# Tuning a nanobody against a Halobaculum oxidoreductase

An arginine stood out at this site, offering a binder both a positive charge and a strand backbone to pair with, beside a hydrophobic patch. It belonged to the target, a molybdopterin-dependent oxidoreductase from Halobaculum. All structures and binding outcomes here were computed predictions, not measured results.

Target sequence: MDRERIEREYLCASGERWGGVWRGVPVAAVLEEVAIGEDGGATHLRVAAAGDYAVCVPVATAMEAHLAVERDGDVLPSERGPRFLARVDAGKTVKAVRELELLRLDPSEDPQDYENLGY

Starting nanobody (VHH): QVQLQESGGGLVQAGGSLRLSCTTSGFTIILAADSWFRQAPGEEREFVGAISFLDGRTDYADSVKGRFTISRDNAKNTFYLQMNSLKTEDTAVYYCARGADFGRDEEYAVWGQGTQVTVSS

The two are predicted to dock like this:
């Protein structure tokens, strides 16, 4: 899959800034390649790392997101890459992404029920 | 939940070719490597090869380099092991697996049940 250049910085709750020049695959391209988003009914994307860390974002957010495999010219090691980069809080930039799952949530469902933020 | 199922095993003469398939089921995309392993009777399971999901890079055990090729058809949720120039020492049960890392992190791997490949002289 083709990689794109992304300039992205984040502000952590601690006040620290981090980021860089990333290269990654658009999440939209991954979903289109494997044909699991074609029914048009998905509302959210669950993004999960090894060890059960997972976030759940609206599909509109996911369609602008990337799975970064390089940072500042360096290939990300397996314990950090691929990294989910999106318009989300820094803590939702999931490291070492292993699974993507499209979800169709009813309006009564809470996306947070599909997350695991380390507790 | 992800499940893997191998197919395409059988009996083949030395020098022949065989193609194994591994079909995944479920609604989850696994971004780690798709791998093949094999185990002969009385032997430890050995790595055969892997293909990375995102960049398509491949890695092979020295014993199969130049003879075996891994490929993937994402639209069918299937990956393959093309085995050419088969030798009697290639006789084994072949397993497909999906892991968290490129070919090395078995802790998170999902495994198929295995398919027998027998190479006769």
């Amino acid at each position: 899959m083709d990689r794109e250049r992304i300039e992205r910085e984040y502000l952590c709750a601690s006040g620290e800034r981090w980021g860089g020049v990333w290269r990654g695959v658009p999440v939209a391209a991954v979903l289109e390649e494997v044909a699991i988003g074609e029914d048009g009914g998905a509302t959210h994307l669950r993004v999960a790392a090894a060890g059960d860390y997972a976030v759940c974002v609206p599909v509109a957010t996911a369609m602008e997101a990337h799975l970064a495999v390089e940072r500042d010219g360096d290939v990300l090691p397996s314990e950090r890459g691929p990294r989910f980069l999106a318009r989300v809080d820094a803590g939702k930039t999931v490291k070492a992404v292993r699974e993507l799952e499209l979800l169709r949530l009813d309006p009564s469902e809470d996306p947070q029920d599909y997350e695991n933020l380390g507790y | 939940q992800v499940q893997l199922q191998e197919s395409g095993g059988g009996l083949v003469q030395a020098g022949g070719s065989l193609r194994l398939s591994c079909t995944t089921s479920g609604f989850t995309i696994i971004l780690a490597a798709d791998s093949w392993f094999r185990q002969a009777p009385g032997e430890e399971r050995e790595f055969v090869g892997a293909i990375s999901f995102l960049d398509g890079r491949t890695d092979y055990a020295d014993s199969v380099k130049g003879r075996f090729t891994i490929s993937r058809d994402n639209a069918k949720n299937t990956f393959y092991l093309q085995m050419n120039s088969l030798k009697t020492e290639d006789t084994a049960v072949y397993y497909c697996a999906r892991g968290a890392d490129f070919g090395r992190d078995e802790e998170y791997a999902v495994w198929g049940q295995g398919t027998q490949v027998t190479v006769s002289s």

Numbering ran sequentially along each chain, without an antibody scheme. Initially, binder Ile29 and Leu31 in CDR1 formed backbone hydrogen bonds with target Leu100 and that arginine, Arg98, respectively. CDR2 lay against nearby nonpolar residues, and CDR3 also reached target Arg98.

## 1. p.Leu54Tyr/p.Asp101His

Binder Leu54 in CDR2 rested on target Pro82, and Asp101 in CDR3 formed a salt bridge with target Arg98. The variant ranked worse than the start and was dropped. It had no reliable pose; the added bulk or lost charge may have been responsible.

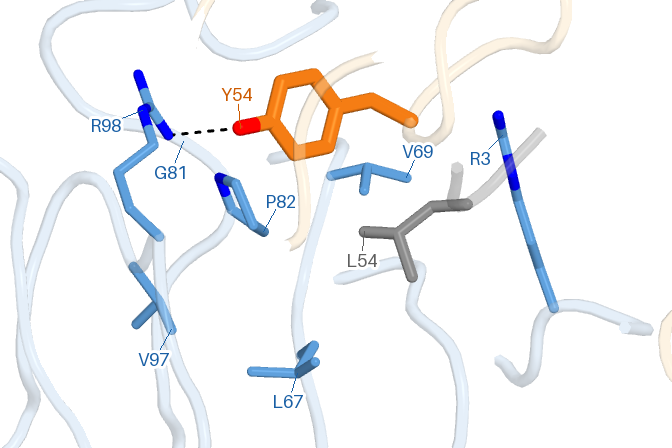
The p.Leu54Tyr substitution near target Leu67, Val69 and Pro82, with the old side chain gray, the new one orange and target residues blue. Throughout, dashed lines are the polar contacts of just the one model drawn; some don't hold up in repeat predictions, and the text doesn't count them.

## 2. p.Ala33Asn/p.Phe53Trp

Binder Ala33 in CDR1 had no steady contact, while Phe53 in CDR2 lay against target Met1, Val30 and Val34. The calculation disfavored the pair, and the start was retained. No dependable placement emerged to show whether either larger side chain was a poor fit in this setting.

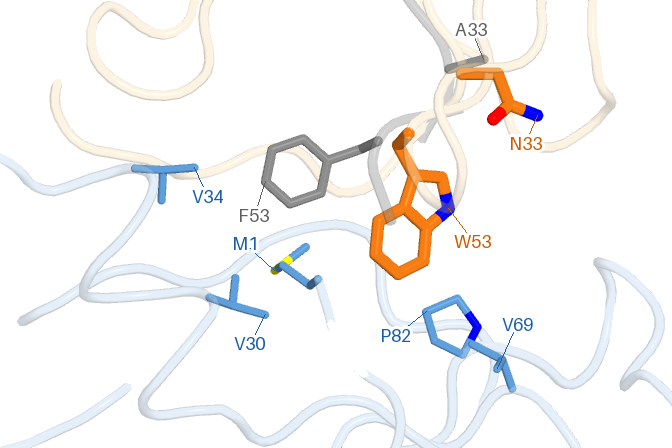
The p.Ala33Asn/p.Phe53Trp substitutions with target Met1, Val30 and Val34.

## 3. p.Phe53Asn/p.Tyr108Ala

Binder Phe53 covered target Met1, Val30 and Val34, whereas Tyr108 in CDR3 had no lasting partner. Predicted binding was reduced, so neither change was kept. The pose was uncertain, but a small amide would plausibly cover that nonpolar surface less well than a ring.

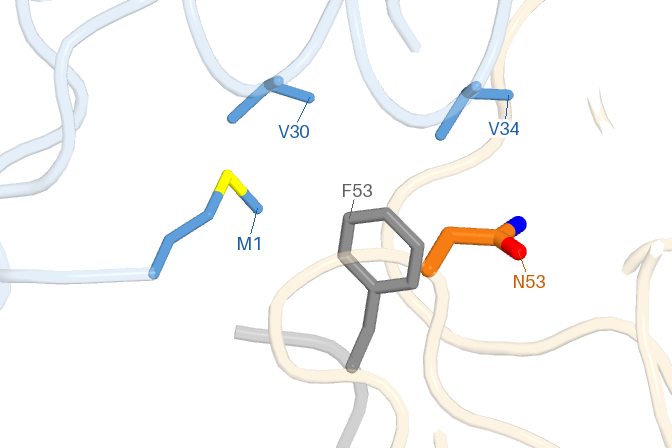
The p.Phe53Asn substitution beside target Met1, Val30 and Val34.

## 4. p.Phe27His/p.Leu31Trp

In CDR1, Phe27 grazed target Ile36 and Leu100 through Leu102, while Leu31 nestled among target Leu67, Val97, Arg98 and Leu100. The variant was predicted to bind worse and was discarded. It could not be placed reliably, perhaps because tryptophan overfilled the leucine's space.

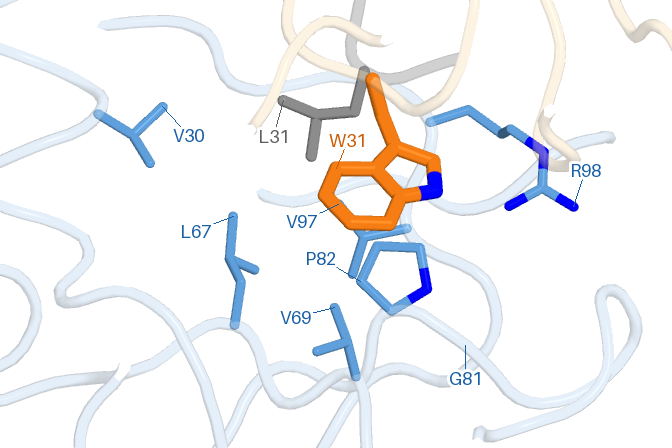
The p.Leu31Trp substitution among target Leu67, Val97 and Arg98.

## 5. p.Phe53Tyr/p.Leu54Gln

Binder Phe53 touched target Met1, Val30 and Val34, and its neighbor Leu54 touched target Pro82. The pair was predicted to be damaging, leaving the start in place. Its contacts were unresolved, though both changes added polarity where the target probably offered little compensation for displaced water.

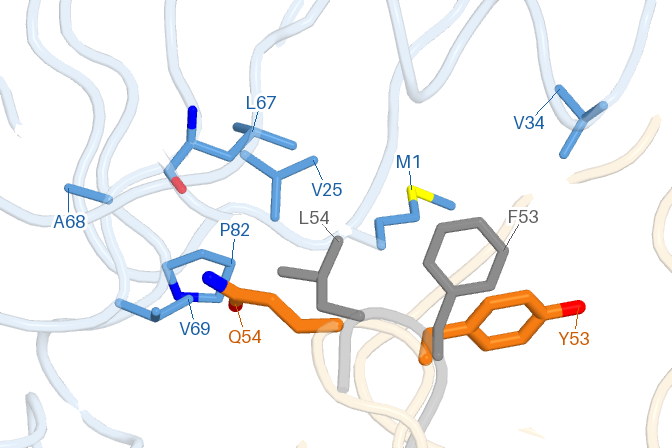
The p.Phe53Tyr/p.Leu54Gln variant laid onto the earlier pose, with target Met1, Val34 and Pro82.

## 6. p.Thr28Tyr/p.Leu31Trp

Binder Thr28 in CDR1 leaned on target Glu99, and binder Leu31 sat against target Leu67, Val97, Arg98 and Leu100. This variant ranked worse and was set aside. A second unsettled pose with Trp31 supported crowding as an explanation, although that substitution was never tested alone.

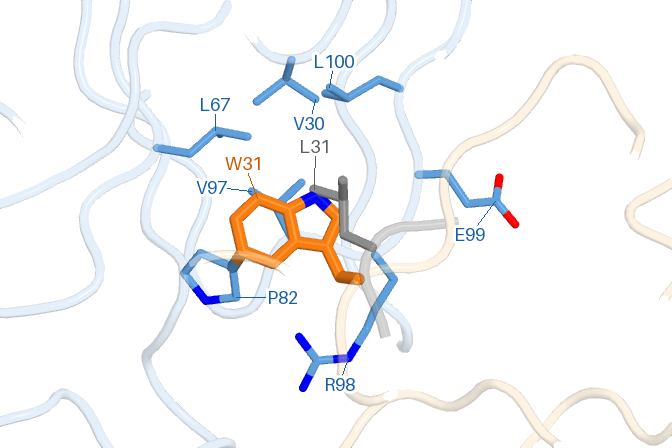
The p.Leu31Trp substitution with target Leu67, Val97 and Leu100.

## 7. p.Phe27Ser/p.Asp101Glu

Binder Phe27 lightly brushed the target around Glu101, while binder Asp101 paired with target Arg98. Predicted binding was essentially unchanged, and the start remained the best design so far.

Binder Ser27 hydrogen-bonded to target Glu101. The new glutamate found no steady partner, and binder Ala100 lost its hydrogen bond and packing with target Arg98. The gain and losses may have offset each other.

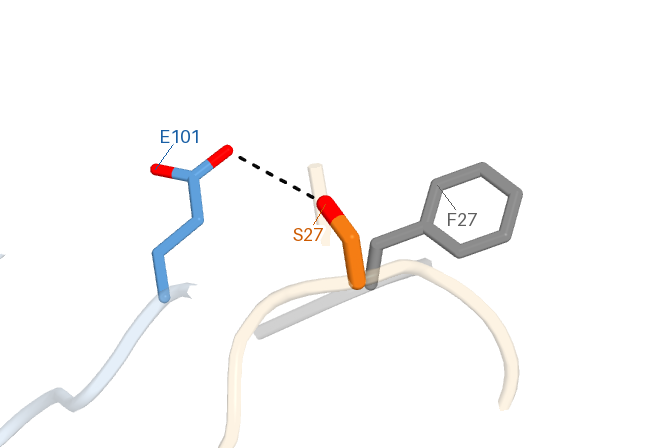
The p.Phe27Ser substitution beside target Glu101.

## 8. p.Thr28Asp/p.Ala33Asn

Binder Thr28 contacted target Glu99, and binder Ala33 lacked a steady partner. The variant ranked far better and became the best design so far.

The pose shifted, setting binder Asp28 against target Glu101 despite their like charges, while binder Asn33 just reached target Arg98. Binder Ile29 moved its backbone hydrogen bond from target Leu100 to Leu102, and binder Ile30 gained target Glu101. Binder Leu31 left target Leu67 and Val97 for Val34. The new side chains' own contacts did not explain the gain, which may have come from the altered strand pairing.

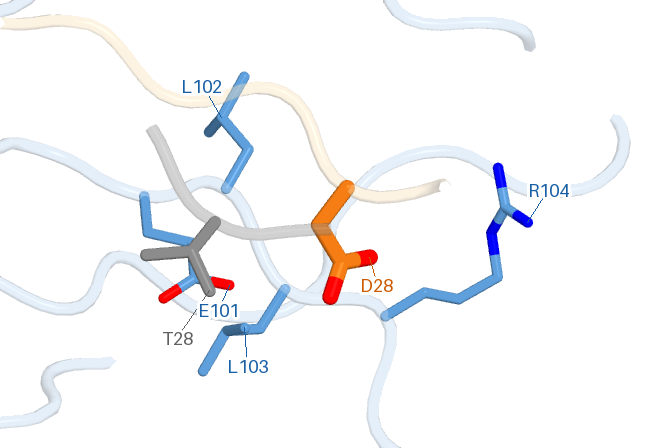
The p.Thr28Asp substitution near target Glu101 through Arg104, with the old binder laid onto the new pose.

## 9. p.Asp28His/p.Asp101Ile

Binder Asp28 adjoined target Glu101, and binder Asp101 now only skimmed target Ser78 and Arg98. Predicted binding was sharply reduced, so both aspartates stayed. No clear pose explained the loss, but removing the apparent charge repulsion brought no net benefit in this combination.

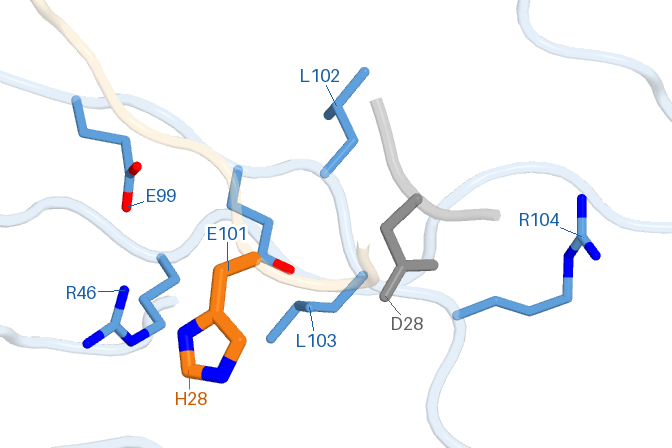
The p.Asp28His substitution laid onto the earlier pose, near target Arg46, Glu101 and Arg104.

## 10. p.Phe53His/p.Asp101Glu

Binder Phe53 now lay on target Leu67, Val97, Arg98 and Leu100, while binder Asp101 faintly contacted target Ser78 and Arg98. The pair was strongly disfavored by the calculation and was not kept. No trustworthy pose emerged. Histidine's polarity was a plausible cause, since the glutamate had appeared in a tolerated variant, albeit before the pose shifted.

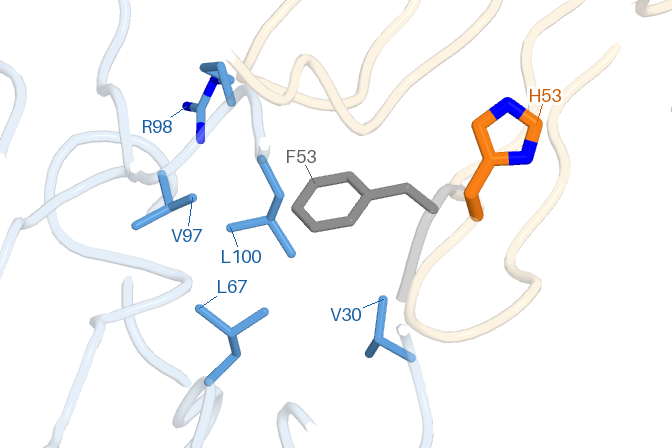
The p.Phe53His substitution laid onto the earlier pose, among target Leu67, Val97 and Leu100.

## 11. p.Asp28Met/p.Tyr108Thr

Binder Asp28 met target Glu101, and binder Tyr108 now rested on the target loop at Ala50 and Gly51. The variant ranked far worse and was dropped. Its placement was uncertain; the shifted pose may have relied on the aspartate, or threonine may have been too short to reach the loop.

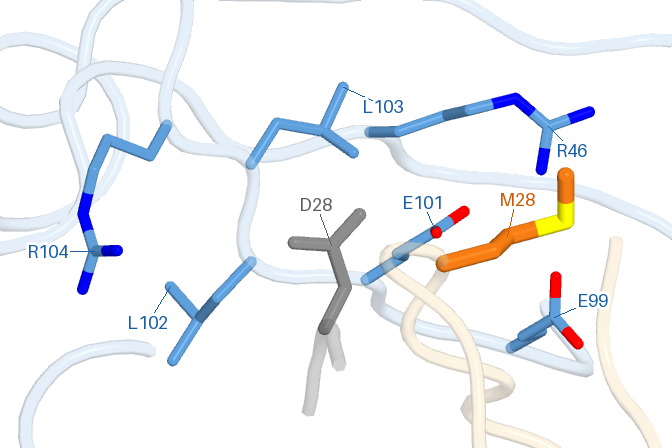
The p.Asp28Met substitution laid onto the earlier pose, near target Glu101 and Leu103.

## 12. p.Asn33Trp/p.Phe53Tyr

Binder Asn33 grazed target Arg98, and binder Phe53 occupied the patch around target Leu67, Val97 and Leu100. The substitutions were predicted to be very damaging and were discarded. Without a reliable pose, crowding by tryptophan and burial of the tyrosine hydroxyl remained conjectures.

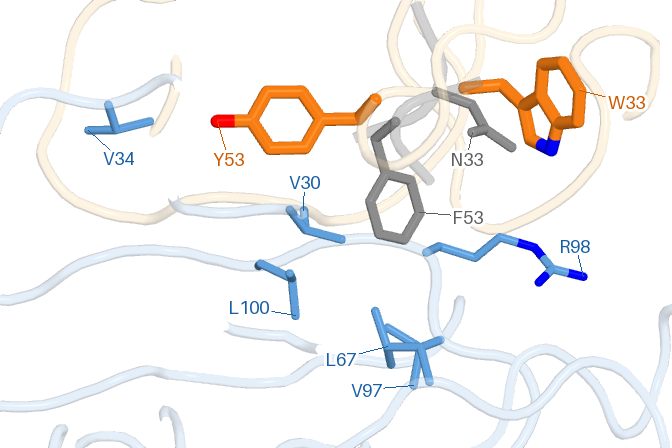
The p.Asn33Trp/p.Phe53Tyr variant laid onto the earlier pose, with target Leu67, Val97 and Arg98.

## 13. p.Leu31Ile/p.Tyr108Leu

Binder Leu31 touched target Val34 and Leu100, pairing with the latter's backbone, while binder Tyr108 covered target Ala50 and Gly51. Predicted binding was improved, making this the best design so far.

Binder Ile31 kept the backbone bond without the packing, and binder Leu108 retained target Ala50. Binder Asp28 also gained contact with target Leu103. Isoleucine's preference for strand conformations may have helped, but neither substitution was isolated.

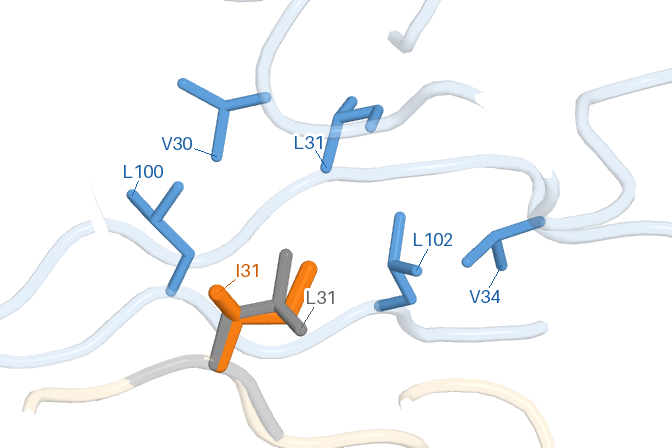
The p.Leu31Ile substitution with target Val34, Leu100 and Leu102.

## 14. p.Asp28Thr/p.Asn33Gly

Binder Asp28 lay against target Glu101 and Leu103, and binder Asn33 made marginal contact with target Arg98. The variant was predicted to bind far worse and was not adopted. It had no settled pose. Both residues introduced in variant 8 were gone, suggesting that one or both supported the shifted CDR1 arrangement.

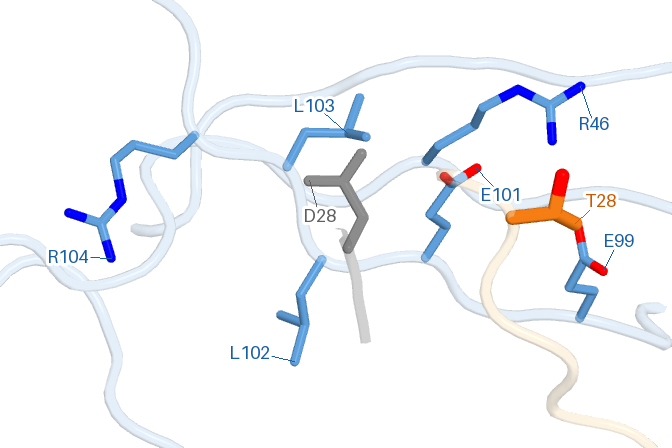
The p.Asp28Thr substitution laid onto the earlier pose, beside target Glu101 and Leu103.

## 15. p.Ala32Leu/p.Phe53Trp

Binder Ala32 in CDR1 scarcely reached target Arg98 and Glu99, while binder Phe53 sat on target Leu67, Val97 and Leu100. The calculation strongly favored this variant, which became the best design so far.

The pose shifted again. Binder Leu32 packed against target Val97 and Arg98, pairing with the arginine's backbone, and binder Trp53 covered target Met1, Val30, Glu33 and Val34. Binder Asp28 left the like charge of target Glu101 and gained a backbone bond to target Leu102, while binder Val2 and Ile29 reached target Glu99.

Leucine may have taken over the area around target Val97, freeing the larger ring to cover the helix. Such cooperation would fit the poorer result for Trp53 in variant 2, though the backgrounds also differed elsewhere.

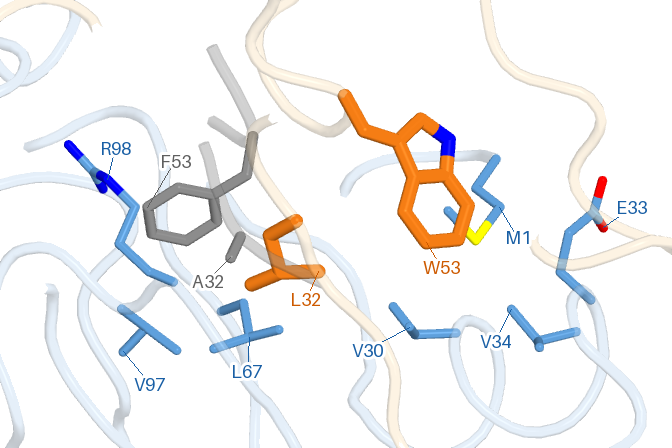
The p.Ala32Leu/p.Phe53Trp substitutions with target Met1, Val34, Val97 and Arg98, the old binder laid onto the new pose.

## 16. p.Ile31Gln/p.Asn33Asp

Binder Ile31 and Asn33 rested on target Glu99 and Arg98, respectively. The variant ranked far worse, and neither substitution was carried forward. No dependable pose formed, although aspartate might have been expected to attract the arginine. Either change could have disturbed the shape of the paired CDR1 strand.

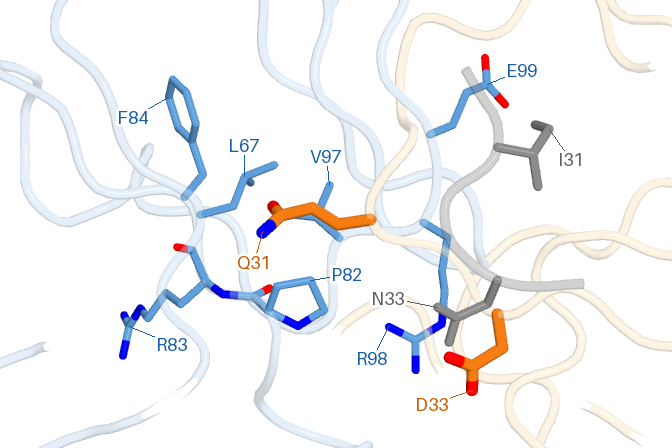
The p.Ile31Gln/p.Asn33Asp variant laid onto the earlier pose, near target Val97, Arg98 and Glu99.

## The resulting design and what the predictions favored

Variant 15 was the overall best and ranked far better than the start. It carried p.Thr28Asp/p.Leu31Ile/p.Ala32Leu/p.Ala33Asn/p.Phe53Trp/p.Tyr108Leu, and its interface was predicted with confidence.

Final sequence: QVQLQESGGGLVQAGGSLRLSCTTSGFDIIILNDSWFRQAPGEEREFVGAISWLDGRTDYADSVKGRFTISRDNAKNTFYLQMNSLKTEDTAVYYCARGADFGRDEELAVWGQGTQVTVSS

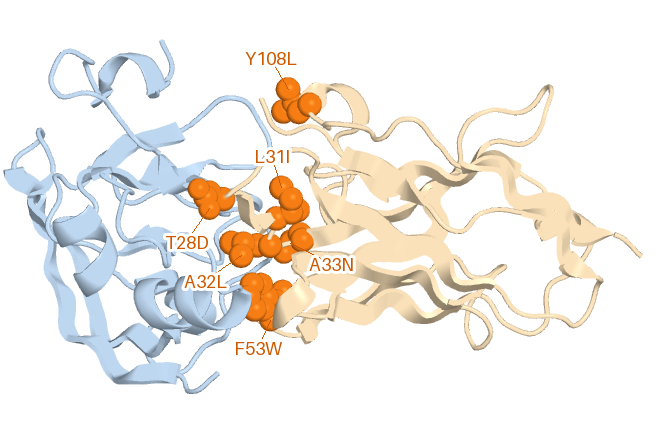
The whole final complex, with the target pale blue, the binder pale orange and side chains that differ from the start as orange spheres.

The predictions favored a CDR1 running along the target strand, with the backbones of binder Asp28, Ile30 and Leu32 bonded to target Leu102, Leu100 and Arg98. They also favored nonpolar cover alongside it: binder Ile30 on target Val34 and Ile36, binder Leu32 on target Val97, binder Trp53 on the target helix, and binder Leu54 on target Leu67. Around this core, binder Asp101 and Arg98 formed salt bridges with target Arg98 and Glu99, respectively. Binder Asn74 hydrogen-bonded to target Glu33, and binder Leu108 touched target Gly51.

The calculations argued for keeping binder Asp28 and Asn33 together, and for avoiding more polar residues at binder positions 53 and 54 or tryptophan or glutamine at 31. These preferences all came from paired substitutions, and the side chain that suited a position appeared to depend on how CDR1 aligned with the target strand.